The starting design is a 119-residue nanobody modeled against the XisI protein from Chloroflexota.

Starting design: QVKLEESGGGLVQAGRSLRLSCAASEHTSRFELLGWFRQAPGKERESVAVIAVESDYTSYADSVKGRFTISRDNAKKTLYLQMNSLKPEDTAVYYCAALNVFLLSRSSWGQGTQVTVSS

Target: MDRIDDYVEVVRHAVADYANATTFQASTFFSQDDEHDIYSVIVVPDLPRPFPARVVVMARIVGENIVIDEDTTDRPLYEALLRRGIPREKIILAYAGEQPPASN

Folding the sequences together gives this model.
């Protein structure tokens, strides 16, 4: 049985793994908004600020779909989701111009 | 893929100056930092100087502050390291880098240029 609640935990863990990256003069943080099912990793420069803080990856659950709004990595989040059993048709690569299925 | 090529290394007497250049094959605007690193025999590679792409903020290793200056010319796609008051302990292979601070695997490195400082 496919339940969207089961996908929430998969998505959260897959996104959070990106906060484990080795960085240079920068820190990474996992951030979540459970009310809206938004999961992200942000990179922040060490002080002083030589570059702006940036979203590295961001995914949210919208209805029955997983929308990936941002992925700046060389190890795409959607591939990690596929390996964890999420069907490709439920994944929307918004950062690449895909649109969610039309609704009534 | 940006390619980086260092030049300007060589043998120099202590107290003298040397200027390293690093030519980039394309603009480096997609990186956060540009920098010079060095590796002496038997030691780990260390950061010498970095310059932020967006702000031109610079940072130096304590051992080179006041003696070395990092700069760049975006029109020539070239990064520089002016090394003044050279000491024998500055002897190393110097590497140019364009850094992606989150995805270090997408950073680009030059092949290195040898700097040897004799007493």
């Amino acid at each position: 049985m496919d339940r969207i609640d089961d996908y929430v935990e998969v998505v959260r863990h897959a996104v959070a793994d990106y906060a484990n990256a080795t960085t240079f003069q920068a820190s990474t943080f996992f951030s979540q908004d459970d009310e809206h099912d938004i999961y992200s990793v942000i990179v922040v420069p060490d002080l002083p600020r030589p570059f702006p803080a940036r979203v590295v990856v961001m995914a949210r659950i919208v209805g029955e779909n997983i929308v990936i709004d941002e992925d700046t990595t060389d190890r795409p989040l959607y591939e990690a989701l596929l390996r964890r059993g999420i069907p490709r048709e439920k994944i929307i690569l918004a950062y690449a111009g895909e649109q969610p299925p039309a609704s009534n | 893929q940006v390619k980086l090529e260092e030049s300007g290394g060589g043998l120099v007497q202590a107290g003298r100056s040397l200027r390293l250049s690093c030519a980039a094959s394309e603009h480096t605007s997609r990186f956060e930092l540009l920098g010079w690193f060095r590796q002496a025999p038997g030691k780990e590679r260390e950061s010498v100087a970095v310059i932020a792409v967006e702000s031109d903020y610079t940072s130096y290793a304590d051992s080179v502050k006041g003696r070395f200056t990092i700069s760049r010319d975006n029109a020539k796609k070239t990064l520089y390291l002016q090394m003044n008051s050279l000491k024998p302990e500055d002897t190393a292979v110097y590497y140019c880098a364009a850094l992606n601070v989150f995805l270090l695997s997408r950073s680009s490195w030059g092949q290195g240029t040898q700097v040897t400082v004799s007493s």

Numbering runs sequentially along each chain, not by an antibody scheme. Every structure and binding change here is a computed prediction, not a measurement.

Binder L33, F37, V50 and L99 gather around target F24, a loop residue. Binder E32 and V101 rest on target F51, and the CDR3 loop also reaches target A21, V56 and D74. Each mutant adds binder substitutions to the running best, initially this design.

## Mutant 1: L103->S + S107->D

In CDR3, L103 grazes target T72, T73 and D74, while S107 has no stable partner. Predicted binding with this pair improves greatly, making it the running best. S103 sits against target T73 and forms a backbone hydrogen bond with D74; D107 brushes target F24. A smaller residue at 103 may let the backbones meet, though neither substitution is tested alone.

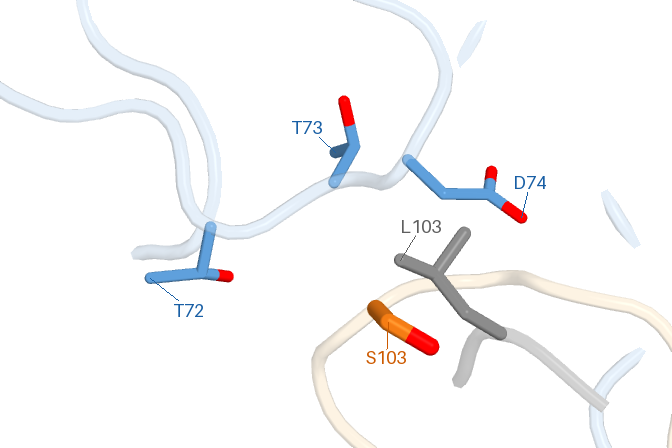
L103->S beside target T72, T73 and D74, with the old side chain gray, the new one orange and target residues blue. Only one of the repeated predictions is pictured each time, with dashes for its possible hydrogen bonds; the description keeps to bonds found in a majority of the models.

## Mutant 2: V101->A + S105->M

V101 lightly contacts target T23, F24, V43 and P45, and S105 skims target D74. The variant is predicted to bind worse. The nanobody shifts, placing A101 on target F24 and M105 on target T73 and D74. Lost framework contacts may outweigh those gained.

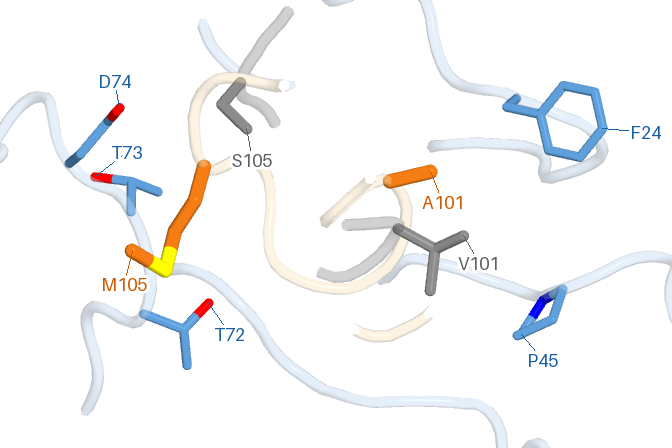
V101->A + S105->M near target F24, P45, T73 and D74.

## Mutant 3: A52->S + Y57->T

In CDR2, A52 lies against target P50 and F51, and Y57 against target R49 and P50. If both substitutions are made, predicted binding is comparable, and neither is kept. S52 retains target F51 and T57 retains target P50. A new contact from binder S59 to target F51 may offset the losses.

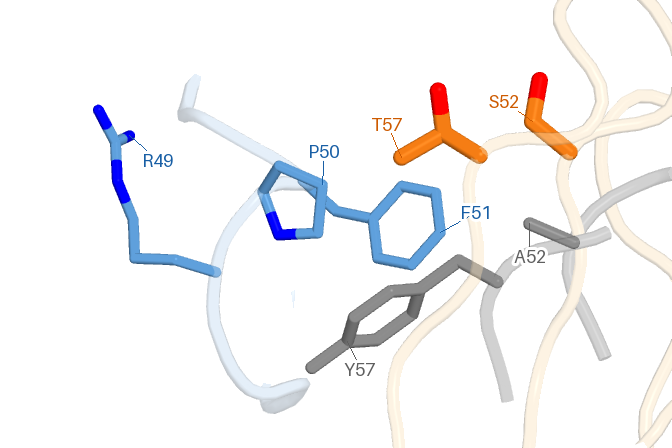
A52->S + Y57->T beside target R49, P50 and F51.

## Mutant 4: Y57->P + D107->Y

Y57 leans on target R49 and P50, while D107 just reaches target F24. As modeled, the pair appears to impair binding severely. No reliable pose emerges. Proline may distort CDR2, or tyrosine may crowd the interface.

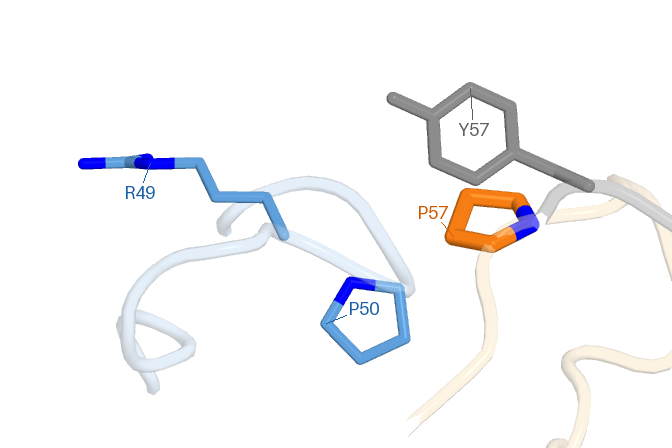
Y57->P beside target R49 and P50.

## Mutant 5: F102->R

F102 in CDR3 nestles among target V43, P45, F51, R54 and V56, with a backbone hydrogen bond to T72. Predicted binding with arginine worsens sharply. The nanobody cannot be placed with confidence, plausibly because this largely nonpolar patch suits a ring better than a charge.

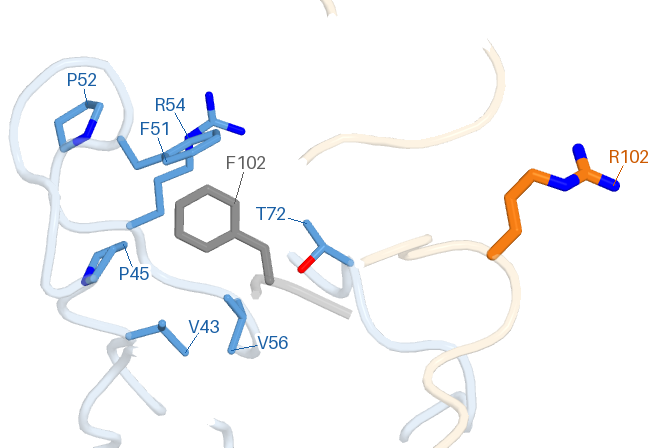
F102->R laid onto the earlier pose, among target V43, P45, F51, R54 and V56.

## Mutant 6: E32->W

E32 in CDR1 rests against target F51. The tryptophan variant is predicted to bind far worse. Its placement is uncertain; the bulky indole may simply not fit, even beside an aromatic partner.

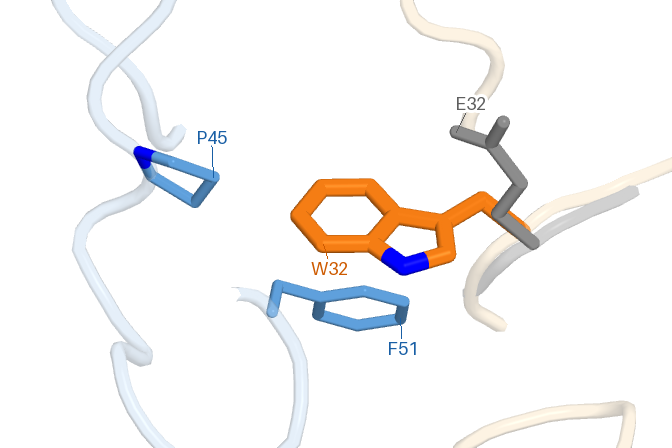
E32->W laid onto the earlier pose, near target P45 and F51.

## Mutant 7: F102->N

F102 covers the patch around target V43 and V56. If asparagine replaces it, binding is expected to be poorer. In a shifted pose, N102 hydrogen-bonds to target T72 and D74 but leaves the patch. Those polar contacts apparently cannot replace the ring's packing.

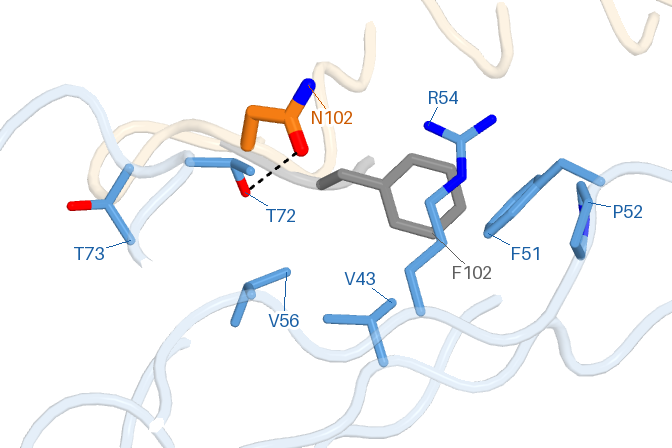
F102->N among target V43, F51, R54, V56 and T72.

## Mutant 8: V50->S + S103->E

V50 in CDR2 touches target L47, and S103 holds target T73 and D74. The modeled pair appears to weaken binding greatly. No dependable pose results. Lost nonpolar contact could be responsible, as could a negative charge beside target D74.

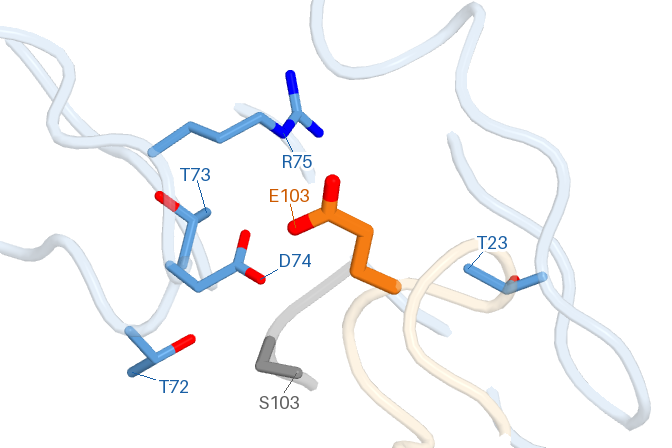
S103->E laid onto the earlier pose, near target T73, D74 and R75.

## Mutant 9: A52->Y

A52 fits against target P50 and F51. Computed binding with tyrosine worsens. Y52 keeps only the contact with target F51. Serine did the same in mutant 3 without an overall penalty, so bulk is the likelier problem.

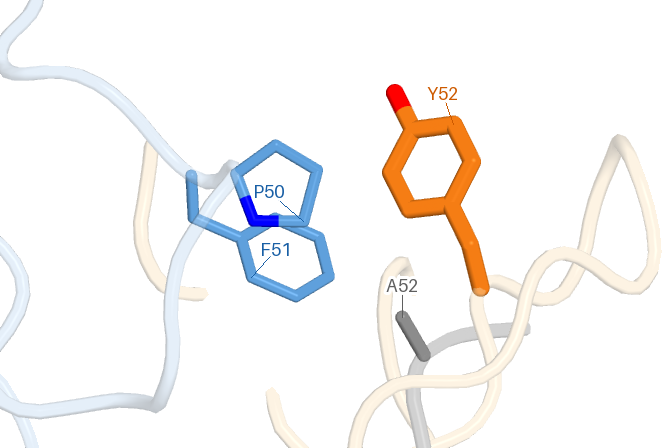
A52->Y beside target P50 and F51.

## Mutant 10: F102->E

The neighbors of F102 include target R54 as well as nonpolar residues. The glutamate variant is predicted to bind far worse. No trustworthy pose is found. With positive, neutral polar and negative replacements all losing, the site seems to need a hydrophobic side chain.

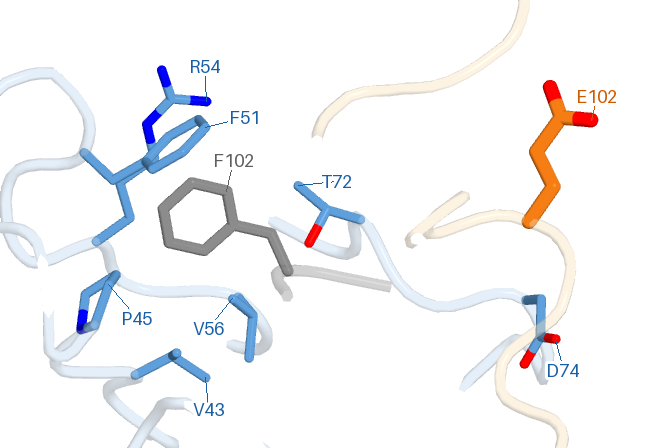
F102->E laid onto the earlier pose, among target V43, P45, F51, R54 and V56.

## Mutant 11: S105->R

S105 makes only glancing contact with target D74. If arginine is introduced, predicted binding is poorer. R105 lies against target D74 and forms a salt bridge, so the contacts do not explain the loss. Desolvating and immobilizing a long side chain may cost more than the bridge returns.

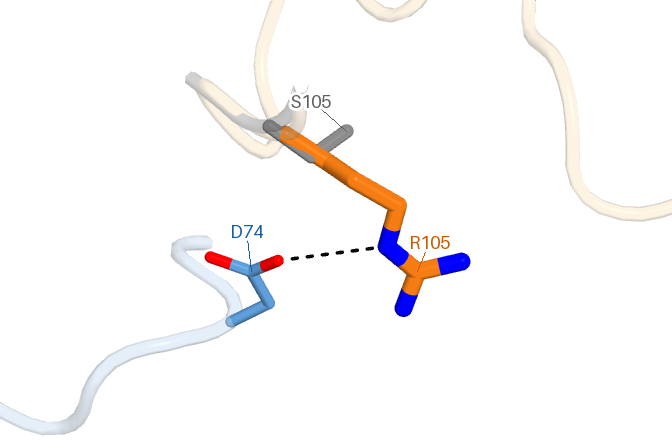
S105->R beside target D74.

## Mutant 12: L99->F

L99 in CDR3 now only grazes target Q25. Phenylalanine, as modeled, appears to enhance binding and joins the running best. F99 settles against target F24. This aromatic pairing probably outweighs the CDR2 contacts lost with target R49 and F51.

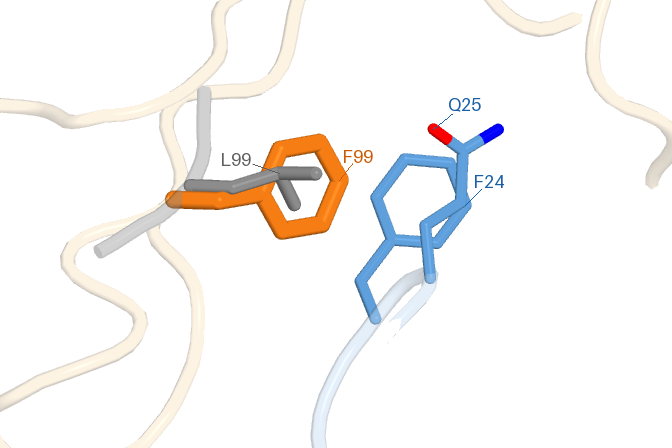
L99->F beside target F24 and Q25.

## Mutant 13: F31->Y + S103->T

F31 in CDR1 has no lasting target contact, while S103 meets target T73 and D74. Predicted binding with this pair worsens. Y31 remains unengaged and T103 keeps serine's interactions, leaving no evident cause in the contacts.

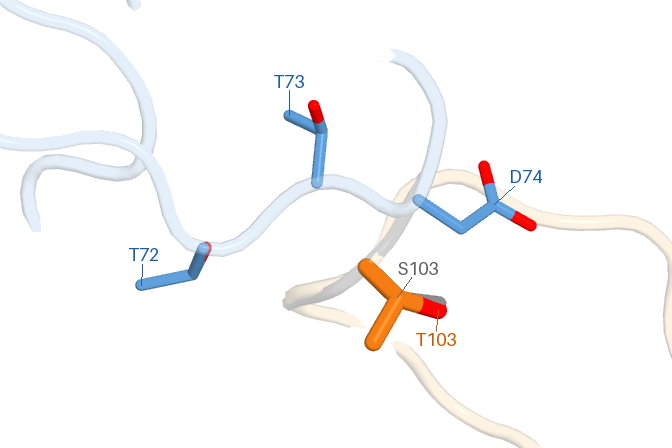
S103->T beside target T72, T73 and D74.

## Mutant 14: L33->V + S103->T

L33 in CDR1 spans target F24 and F51, and S103 adjoins target T73 and D74. The variant is predicted to bind far worse. Both positions keep their partners. The drop exceeds that of mutant 13, which shares T103, hinting that the shorter valine fills the space between the rings less well.

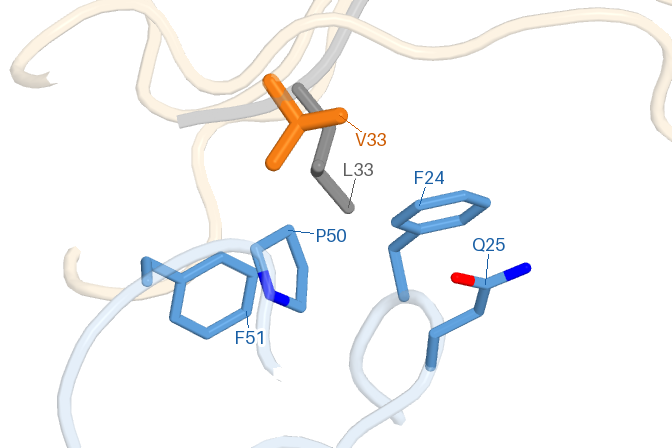
L33->V near target F24, Q25, P50 and F51.

## Mutant 15: S105->R + D107->S

S105 skims target D74, and D107 currently lacks a stable partner. If both are replaced, binding is expected to be much poorer. R105 touches target D74 without a salt bridge, and S107 stays unengaged. Arginine alone cost less, so D107 may matter, although that comparison predates F99.

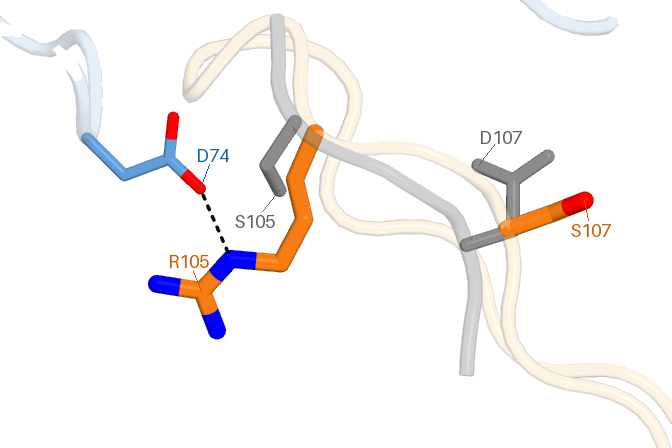
S105->R + D107->S with target D74.

## Mutant 16: T28->I

Binder T28 in CDR1 lies outside the interface. Isoleucine appears to leave modeled binding about the same and is not kept. It finds no partner either, which probably explains the tolerance.

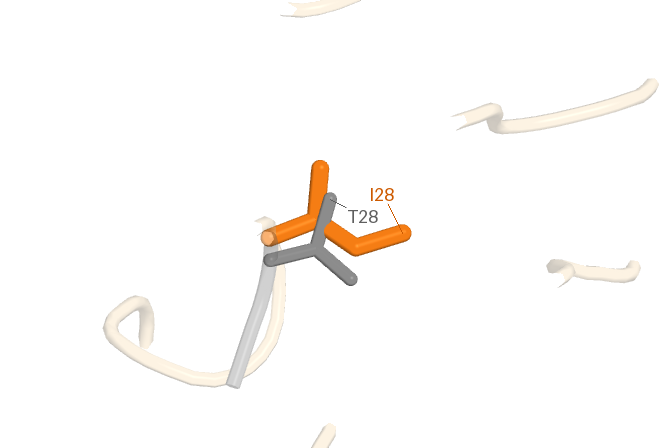
Binder T28->I, with no target residue close enough to draw.

## Mutant 17: S103->A + L104->D

S103 meets target T73 and D74. L104 sits among target Y18, A21, V56 and T73, with a backbone hydrogen bond to R75. Predicted binding with the pair worsens drastically, and the pose is unresolved. Putting a charge in leucine's largely nonpolar site is a likely cause, though alanine may contribute.

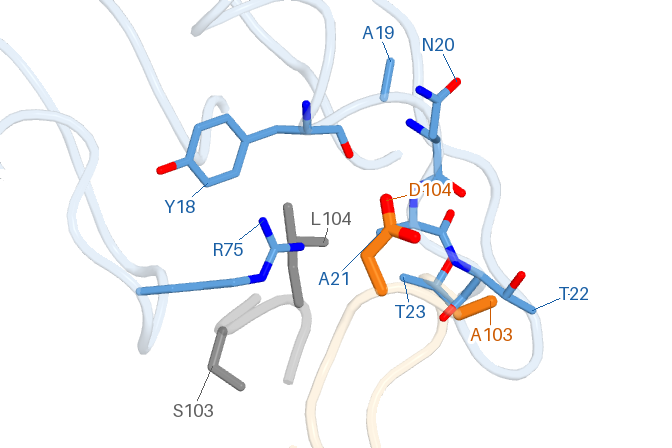
S103->A + L104->D laid onto the earlier pose, near target Y18, A21, T23 and R75.

## Mutant 18: V101->M

V101 in CDR3 now rests on target T23. The methionine variant is predicted to bind better and becomes the running best. M101 reaches target Q25, A26, P45 and F51, and binder A52 regains target F51. The longer, flexible chain probably fills space that valine cannot, consistent with the loss in mutant 2, which included alanine here.

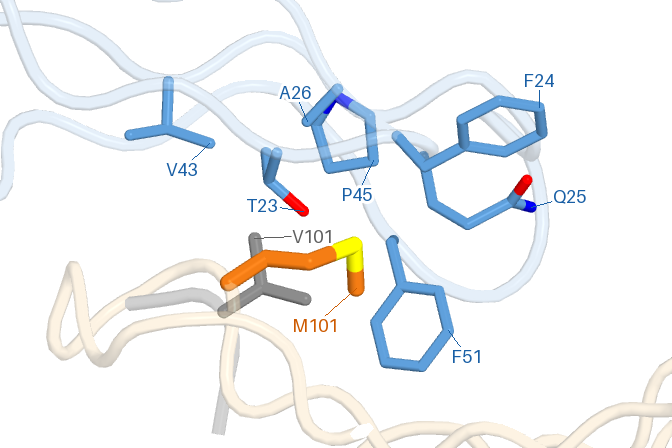
V101->M among target T23, Q25, A26, P45 and F51.

## What this target wants

The overall best carries L99->F + V101->M + L103->S + S107->D and is predicted to bind far better than the start.

Final design: QVKLEESGGGLVQAGRSLRLSCAASEHTSRFELLGWFRQAPGKERESVAVIAVESDYTSYADSVKGRFTISRDNAKKTLYLQMNSLKPEDTAVYYCAAFNMFSLSRDSWGQGTQVTVSS

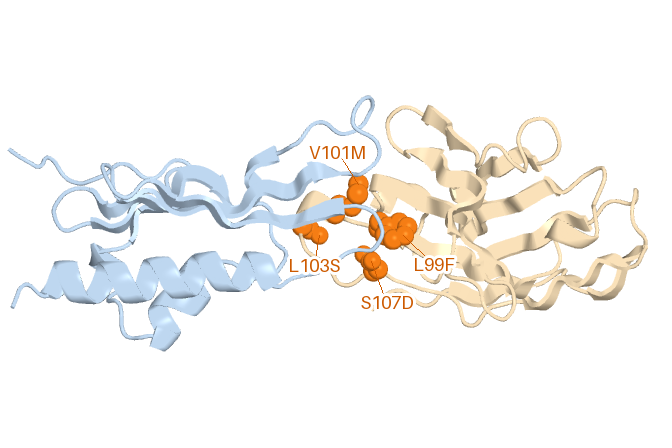
The final complex, with the target pale blue, the binder pale orange and side chains that differ from the start as orange spheres.

The predictions favor an interface carried by hydrophobic CDR3 side chains: an aromatic at 99 against target F24, a long nonpolar chain at 101 reaching target P45 and F51, phenylalanine at 102 over target V43 and V56, and probably leucine at 104 beside target Y18. Binder L33 and F37 add packing nearby.

Around this core, they favor short polar residues. Serines at 103 and 105 hydrogen-bond to target D74, the first through its backbone, and D107 ends up hydrogen-bonded to target T23 and the backbone of F24. The evidence for 33, 103, 104 and 107 comes only from paired substitutions.

The predictions disfavor polar or charged residues at 102, large rings at 32 and 52, and long side chains at 105, even one that offers a salt bridge.